The target, a DUF177 domain-containing protein from a Flavobacteriales bacterium: MVKFKDFEIQFSTLKLGSHKFSFDIEDSFFKLFDFSEIEKANIRATITLVKKTTLLQLNFSMNGYLTLACDRCTEDFQQEINQHFELIVKFSDILENIESDEILILSSKEHTLSLARYIYEFSHLSLPHKRTHQSIDECNPEMLEHINQMGLTKNINETIDPRWENLKQLKTK

The starting design, a 67-residue minibinder: DLWAEADEIYRDQLDRLFREQKEALARSSSEGVRAAIRERYGEAVAATFRQRREVQVIIAEEELRQQ

In silico complex, binder last:
């Protein structure tokens, strides 16, 4: 049985410089999470961790395929993925500001890093919005029926939970 | 605690987004409309991931101030 702990790495004993870790990400991985749009997967997640004096730089290489239902014919197809993501780990007692889209802060007392949630998130970021077989010959393509504002314009821009703002208020005083 | 509160918001928001996306897709018969639905909810899910990280930085900094 796959566990969260299977995706944990111990970074505190590593020498400065580059280290590699690999994980097989399959159907059972996504069962660890309460919610997943991904049910069938065969992905190799290769993480290159660069240990620096003040931070860790992780580069995720996600290679493999997802099995998805085709939006044209409802039959399964394999969507190949080859995606790369960066995560910067900053330690809480280091004053440097780091500009990155993906930052994790750890206490300097931490010895391990849990990667499961990041792999889950990066896998979901790799999902295509167009999910169809590669060849239009494999099923009857539908014309884009309507690009008007029917259900799409109603509420999509209102996706941010306002409770986040309450937590962000911690910075104001 | 603040970490648990952030986790609750994250889980609640993902649950809502995945549920709403599933419902919207069930009402659609067009490939183009389904692709647009997936794009919009994908953006919202990505935003949820970013919000959690942003808040976690804030919580970590607040805990440092209280030491």

The binder's two helices lay across a broad site. The target offered a helical face from Arg117 to Leu125, acidic loops around Asp34, Glu37 and Asp71, and a stretch near its C-terminus where Trp164, Leu167 and Leu170 sat among basic residues.

All structures and binding changes here were computed predictions, not measurements. Each mutant was built from and compared with the best design so far, called the template.

## Mutant 1: positions 14 and 58

With tyrosine in place of Leu14 and glutamate in place of Ile58, the prediction was far worse binding. Binder Leu14 had only grazed target Tyr120, while Ile58 had rested against target Lys168, Leu170 and Lys171. The mutant could not be placed reliably. A charge may have suited that packing poorly, despite the nearby lysines, or the tyrosine may have been too bulky.

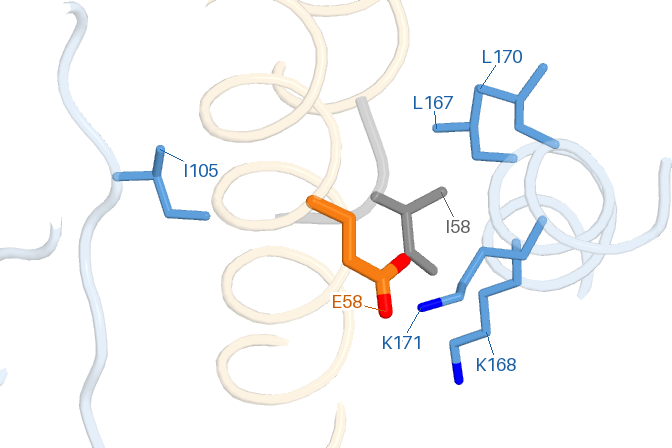
Glutamate (orange) in place of Ile58 (gray), overlaid on the template's pose, with target residues including Lys168, Leu170 and Lys171 in blue. Each close-up shows one of several predicted models, with close polar atoms joined by dashes; some don't hold up in repeat predictions, and the text doesn't count them.

## Mutant 2: position 61

When isoleucine was introduced in place of Glu61, the modelled complex was far weaker. Glu61 had made no consistent contact with the target, and the mutant's placement was uncertain, so contacts did not explain the loss.

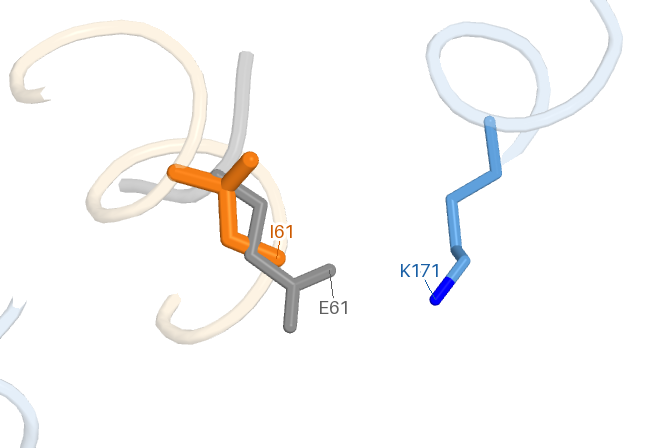
Isoleucine in place of Glu61, overlaid on the template's pose near target Lys171.

## Mutant 3: positions 40 and 65

Aspartate in place of Arg40 with leucine in place of Arg65 was predicted to reduce affinity sharply. The arginines had merely brushed target Ile156 and Leu170, respectively, and no dependable complex emerged without them. Making the binder more negative may have disfavored the site's acidic loops.

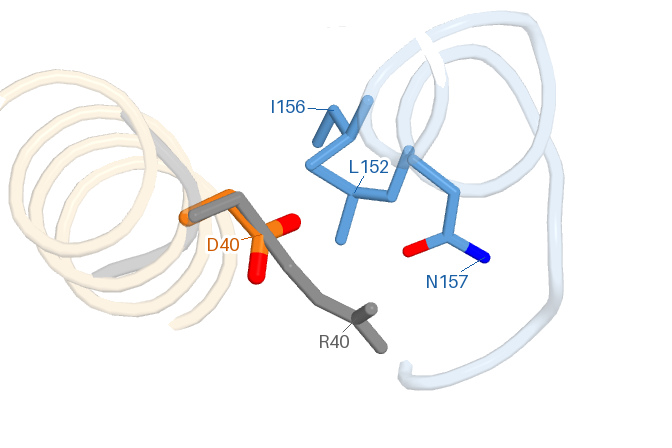
Aspartate in place of Arg40, overlaid on the template's pose near target Leu152, Ile156 and Asn157.

## Mutant 4: position 15

The mutant with methionine in place of Asp15 was expected to bind far less avidly than the template. Asp15 had lain against target Phe35. Methionine is usually a good partner for an aromatic ring, yet this mutant found no convincing binding position, a result the old contact did not account for.

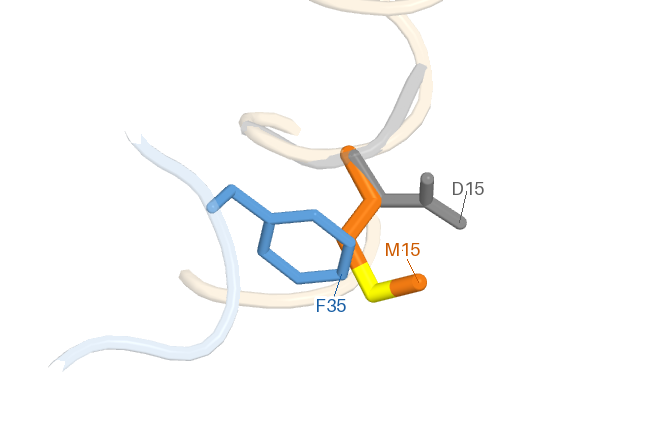
Methionine in place of Asp15, overlaid on the template's pose beside target Phe35.

## Mutant 5: positions 29 and 49

For histidine in place of Ser29 and arginine in place of Phe49, predicted binding was much worse. Ser29, in the binder's loop, had hardly reached target Glu145, whereas Phe49 had nestled against target Tyr120, Glu121, His124 and Leu125. The new contacts could not be trusted. Burying a charge in that patch was plausibly costly, though the histidine could also have contributed.

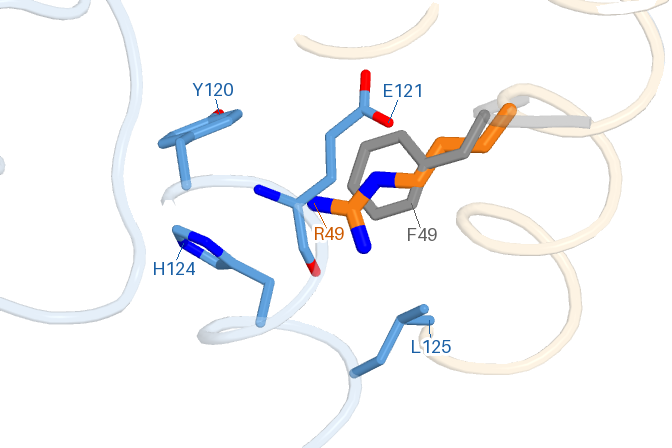
Arginine in place of Phe49, overlaid on the template's pose against target Tyr120, Glu121, His124 and Leu125.

## Mutant 6: position 17

When histidine stood in place of Leu17, the computed complex was much weaker. Leu17, in the binder's first helix, had no steady partner on the target, and the mutant had no reliable placement. Contacts offered no explanation, though the leucine might have supported the binder's own fold.

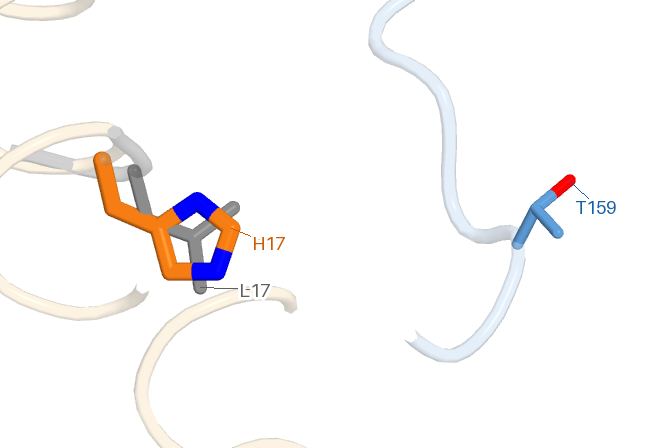
Histidine in place of Leu17, with target Thr159.

## Mutant 7: position 49

Asparagine in place of Phe49 was predicted to lower affinity greatly relative to the template. It removed the ring that had covered the target's helical face around Tyr120 and His124, leaving the binding geometry uncertain. This time position 49 was changed alone, and the result suggested that a small polar side chain could not replace a broad hydrophobic one.

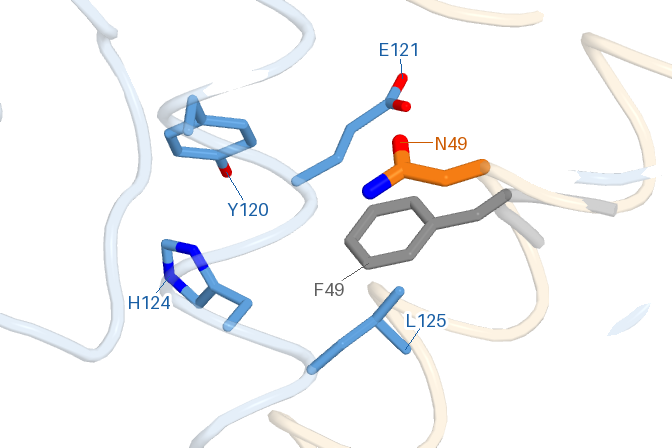
Asparagine in place of Phe49, with target Tyr120, Glu121, His124 and Leu125.

## Mutant 8: positions 11 and 31

The mutant with lysine in place of Arg11 and leucine in place of Glu31 was expected to bind more avidly than the template. Arg11 had only skimmed target Asp34 and Phe35, but Lys11 formed a salt bridge with Asp34. Glu31 had paired with target Arg72 and Lys130 and touched Thr132, whereas Leu31 leaned on target Asp71 and Arg72. The new charge pair, the nonpolar packing or both may have outweighed the lost bridges. Both mutations were carried forward as the new template.

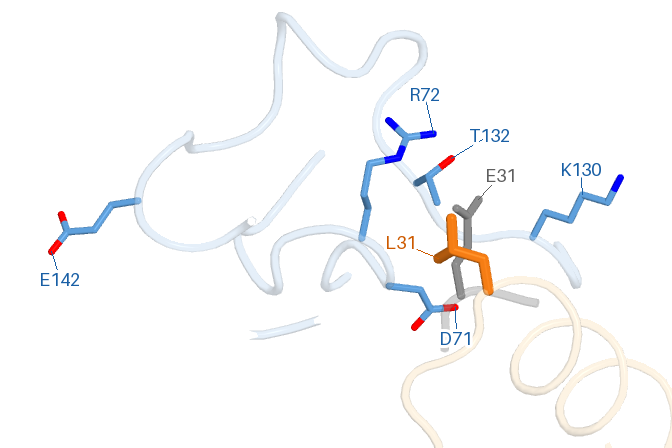
Leucine in place of Glu31, with target Asp71, Arg72, Lys130 and Thr132.

## Mutant 9: positions 11 and 38

With arginine back in place of Lys11 and tyrosine in place of Arg38, the prediction was far poorer binding. Lys11 had bridged to target Asp34, and Arg38 to both Glu37 and Asp71 while lying against target His129 and Arg131. No trustworthy arrangement replaced these contacts. Neutral tyrosine cannot form salt bridges, which offered a likely cause, but its effect was not separated from the reversion.

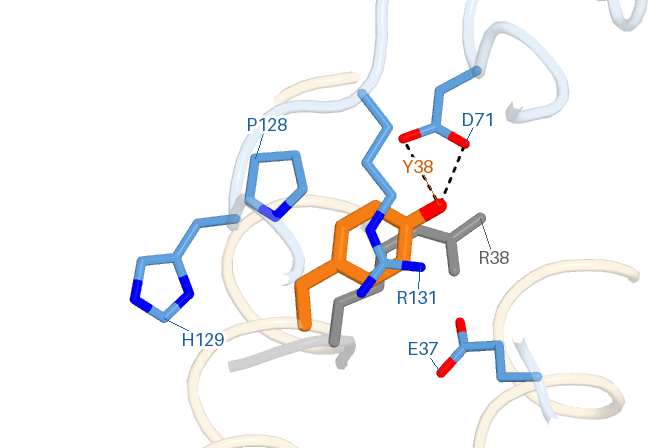
Tyrosine in place of Arg38, with target Glu37, Asp71, His129 and Arg131.

## Mutant 10: positions 35 and 40

When serine was introduced in place of Ala35 and phenylalanine in place of Arg40, the modelled complex was about as tight as before. Serine, like alanine, scarcely met target His129 and Lys130. Arg40 had touched target Ile156 and paired with Glu158, while Phe40 spread over target Lys154, Asn155, Ile156 and Thr159. Broader packing and a new salt bridge from binder Glu20 to target Lys154 may have balanced the lost pair. Neither mutation was kept.

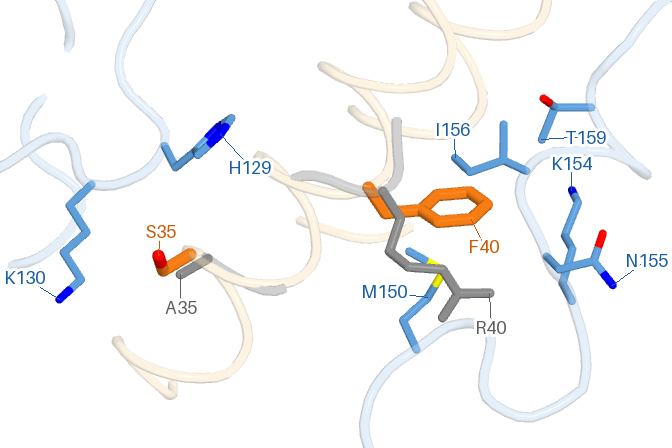
Phenylalanine in place of Arg40 and serine in place of Ala35, with target residues including His129, Lys130, Lys154 and Ile156.

## Mutant 11: position 31

Tyrosine in place of Leu31 was predicted to reduce affinity. The ring met the same target residues, Asp71 and Arg72, so the contacts gave no clear reason. The smaller leucine, which was retained, perhaps fitted that loop more comfortably.

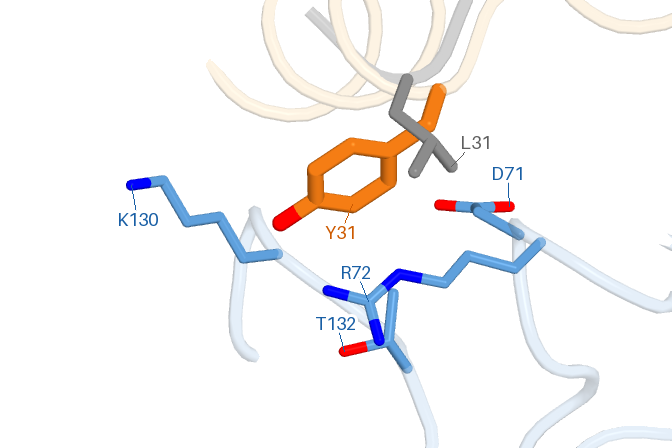
Tyrosine in place of Leu31, with target Asp71, Arg72, Lys130 and Thr132.

## Mutant 12: position 21

The mutant with arginine in place of Gln21 was expected to bind much less avidly than the template. A hydrogen bond to target Glu37 became a salt bridge, but binder Phe18 lost target His124, and binder Arg40 lost its bridge to target Glu158. Accommodating the longer side chain may have shifted the interface, costing more elsewhere than it gained locally.

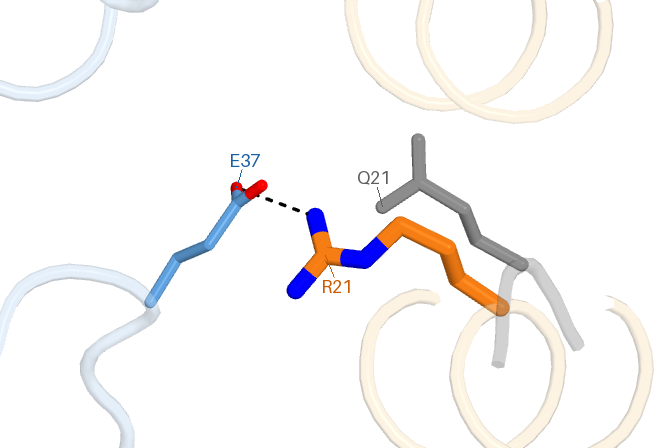
Arginine in place of Gln21, with target Glu37.

## Mutant 13: positions 34 and 54

For glutamate in place of Arg34 and glutamine in place of Glu54, computed binding was far worse. Arg34 had formed a salt bridge with target Asp71, and Glu54 another with target Lys168. The mutant's position was unresolved, but the first mutation presumably turned attraction into repulsion while the second removed a matching charge. Either could have driven the loss.

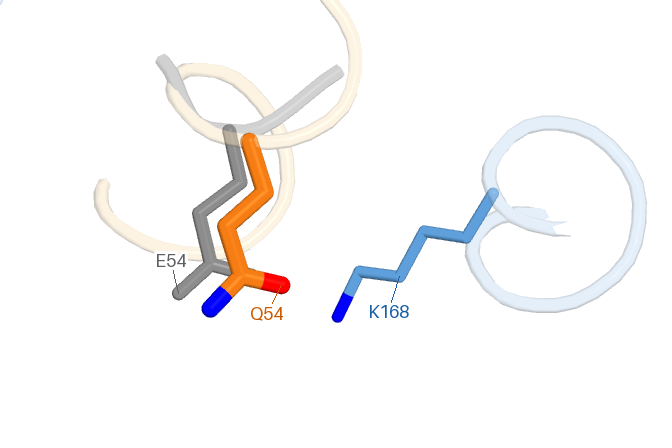
Glutamine in place of Glu54, overlaid on the template's pose beside target Lys168.

## Mutant 14: positions 28 and 40

When alanine stood in place of Ser28 and phenylalanine in place of Arg40, the predicted complex was weaker. Position 28 lost a faint contact with target Gly151, and Phe40 again traded the bridge to target Glu158 for wider loop packing. Binder Phe18 also left target His124. Since Phe40 had been tolerated alongside Ser35, the difference probably lay in the accompanying mutations.

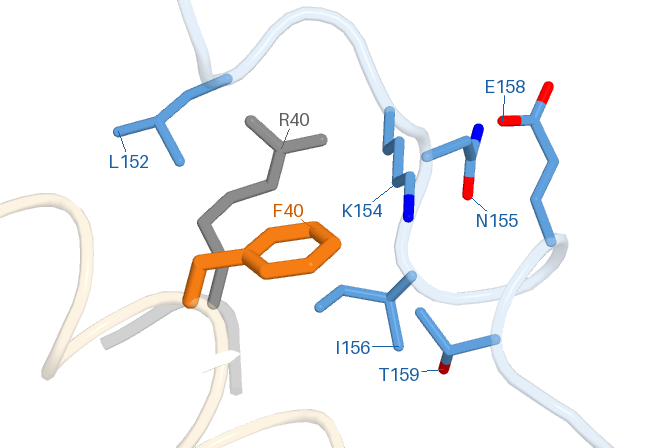
Phenylalanine in place of Arg40, with target residues including Leu152, Lys154, Ile156 and Glu158.

## Mutant 15: position 56

Aspartate in place of Gln56 was predicted to enhance affinity over the template. Gln56 had just brushed target Leu104, whereas Asp56 formed a salt bridge with target Arg117. That arginine lay close to binder Arg52 and now Arg53, so the acid may have eased a crowding of positive charges. Binder Tyr10 and Leu14 also settled against target Arg117 and Tyr120, respectively. This mutant became the template.

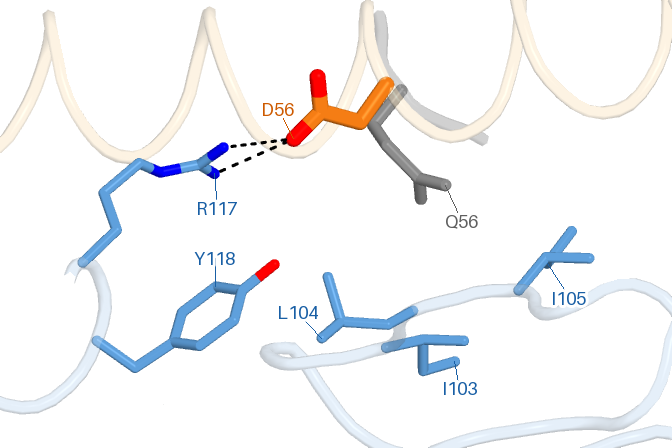
Aspartate in place of Gln56, with target residues including Leu104, Arg117 and Tyr118.

## Mutant 16: position 59

The mutant with histidine in place of Ile59 was expected to bind much as the template did. A glancing contact with target Leu170 gave way to one with Leu167, suggesting that neither side chain contributed much. The mutation was not kept.

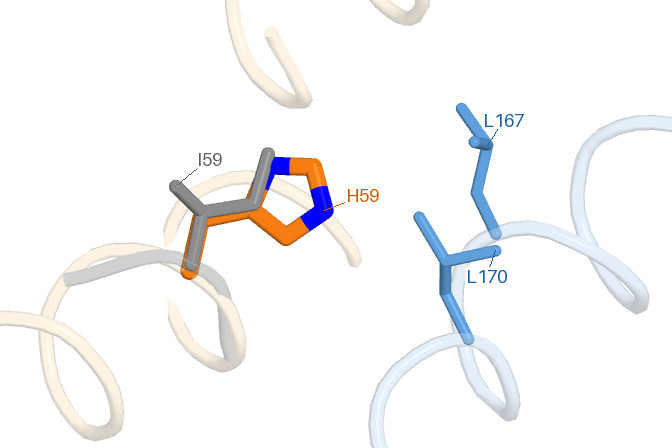
Histidine in place of Ile59, with target Leu167 and Leu170.

## The resulting design

The best design overall was mutant 15: DLWAEADEIYKDQLDRLFREQKEALARSSSLGVRAAIRERYGEAVAATFRQRREVDVIIAEEELRQQ

It carried lysine in place of Arg11, leucine in place of Glu31 and aspartate in place of Gln56, and was predicted to bind far better than the starting design.

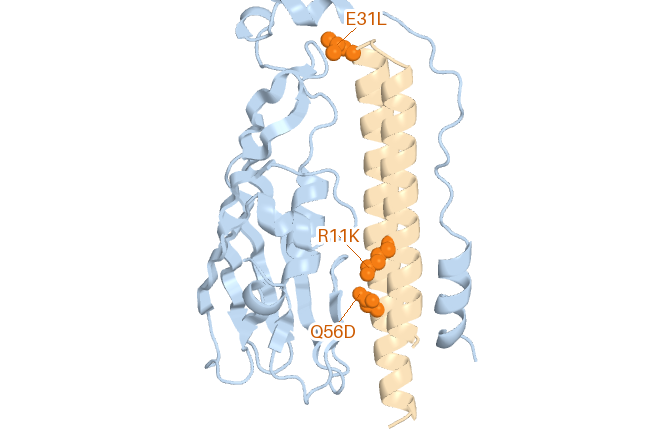
The whole final complex, with the target pale blue, the binder pale orange and the side chains that differ from the start as orange spheres.

The predictions favored hydrophobic side chains against the target's helices: an aromatic ring at binder position 49 for the face around Tyr120 and His124, and nonpolar residues at binder positions 9, 55 and 58 for the stretch from Trp164 to Lys171. Of these, only position 49 was tested alone.

Around that packing, they favored matched charges, most clearly an acid at binder position 56 facing target Arg117. Paired mutations also supported binder Lys11, Arg34 and Arg38 against the target's acidic loops, binder Glu54 beside target Lys168, and leucine at position 31.

They disfavored polar replacements for binder Phe49, bulkier residues such as arginine at 21 or tyrosine at 31, and combinations that stripped positive charge from the acidic loops' partners. They also favored keeping binder Asp15, Leu17 and Glu61, where sparse contact with the target had not meant that a residue was safe to change.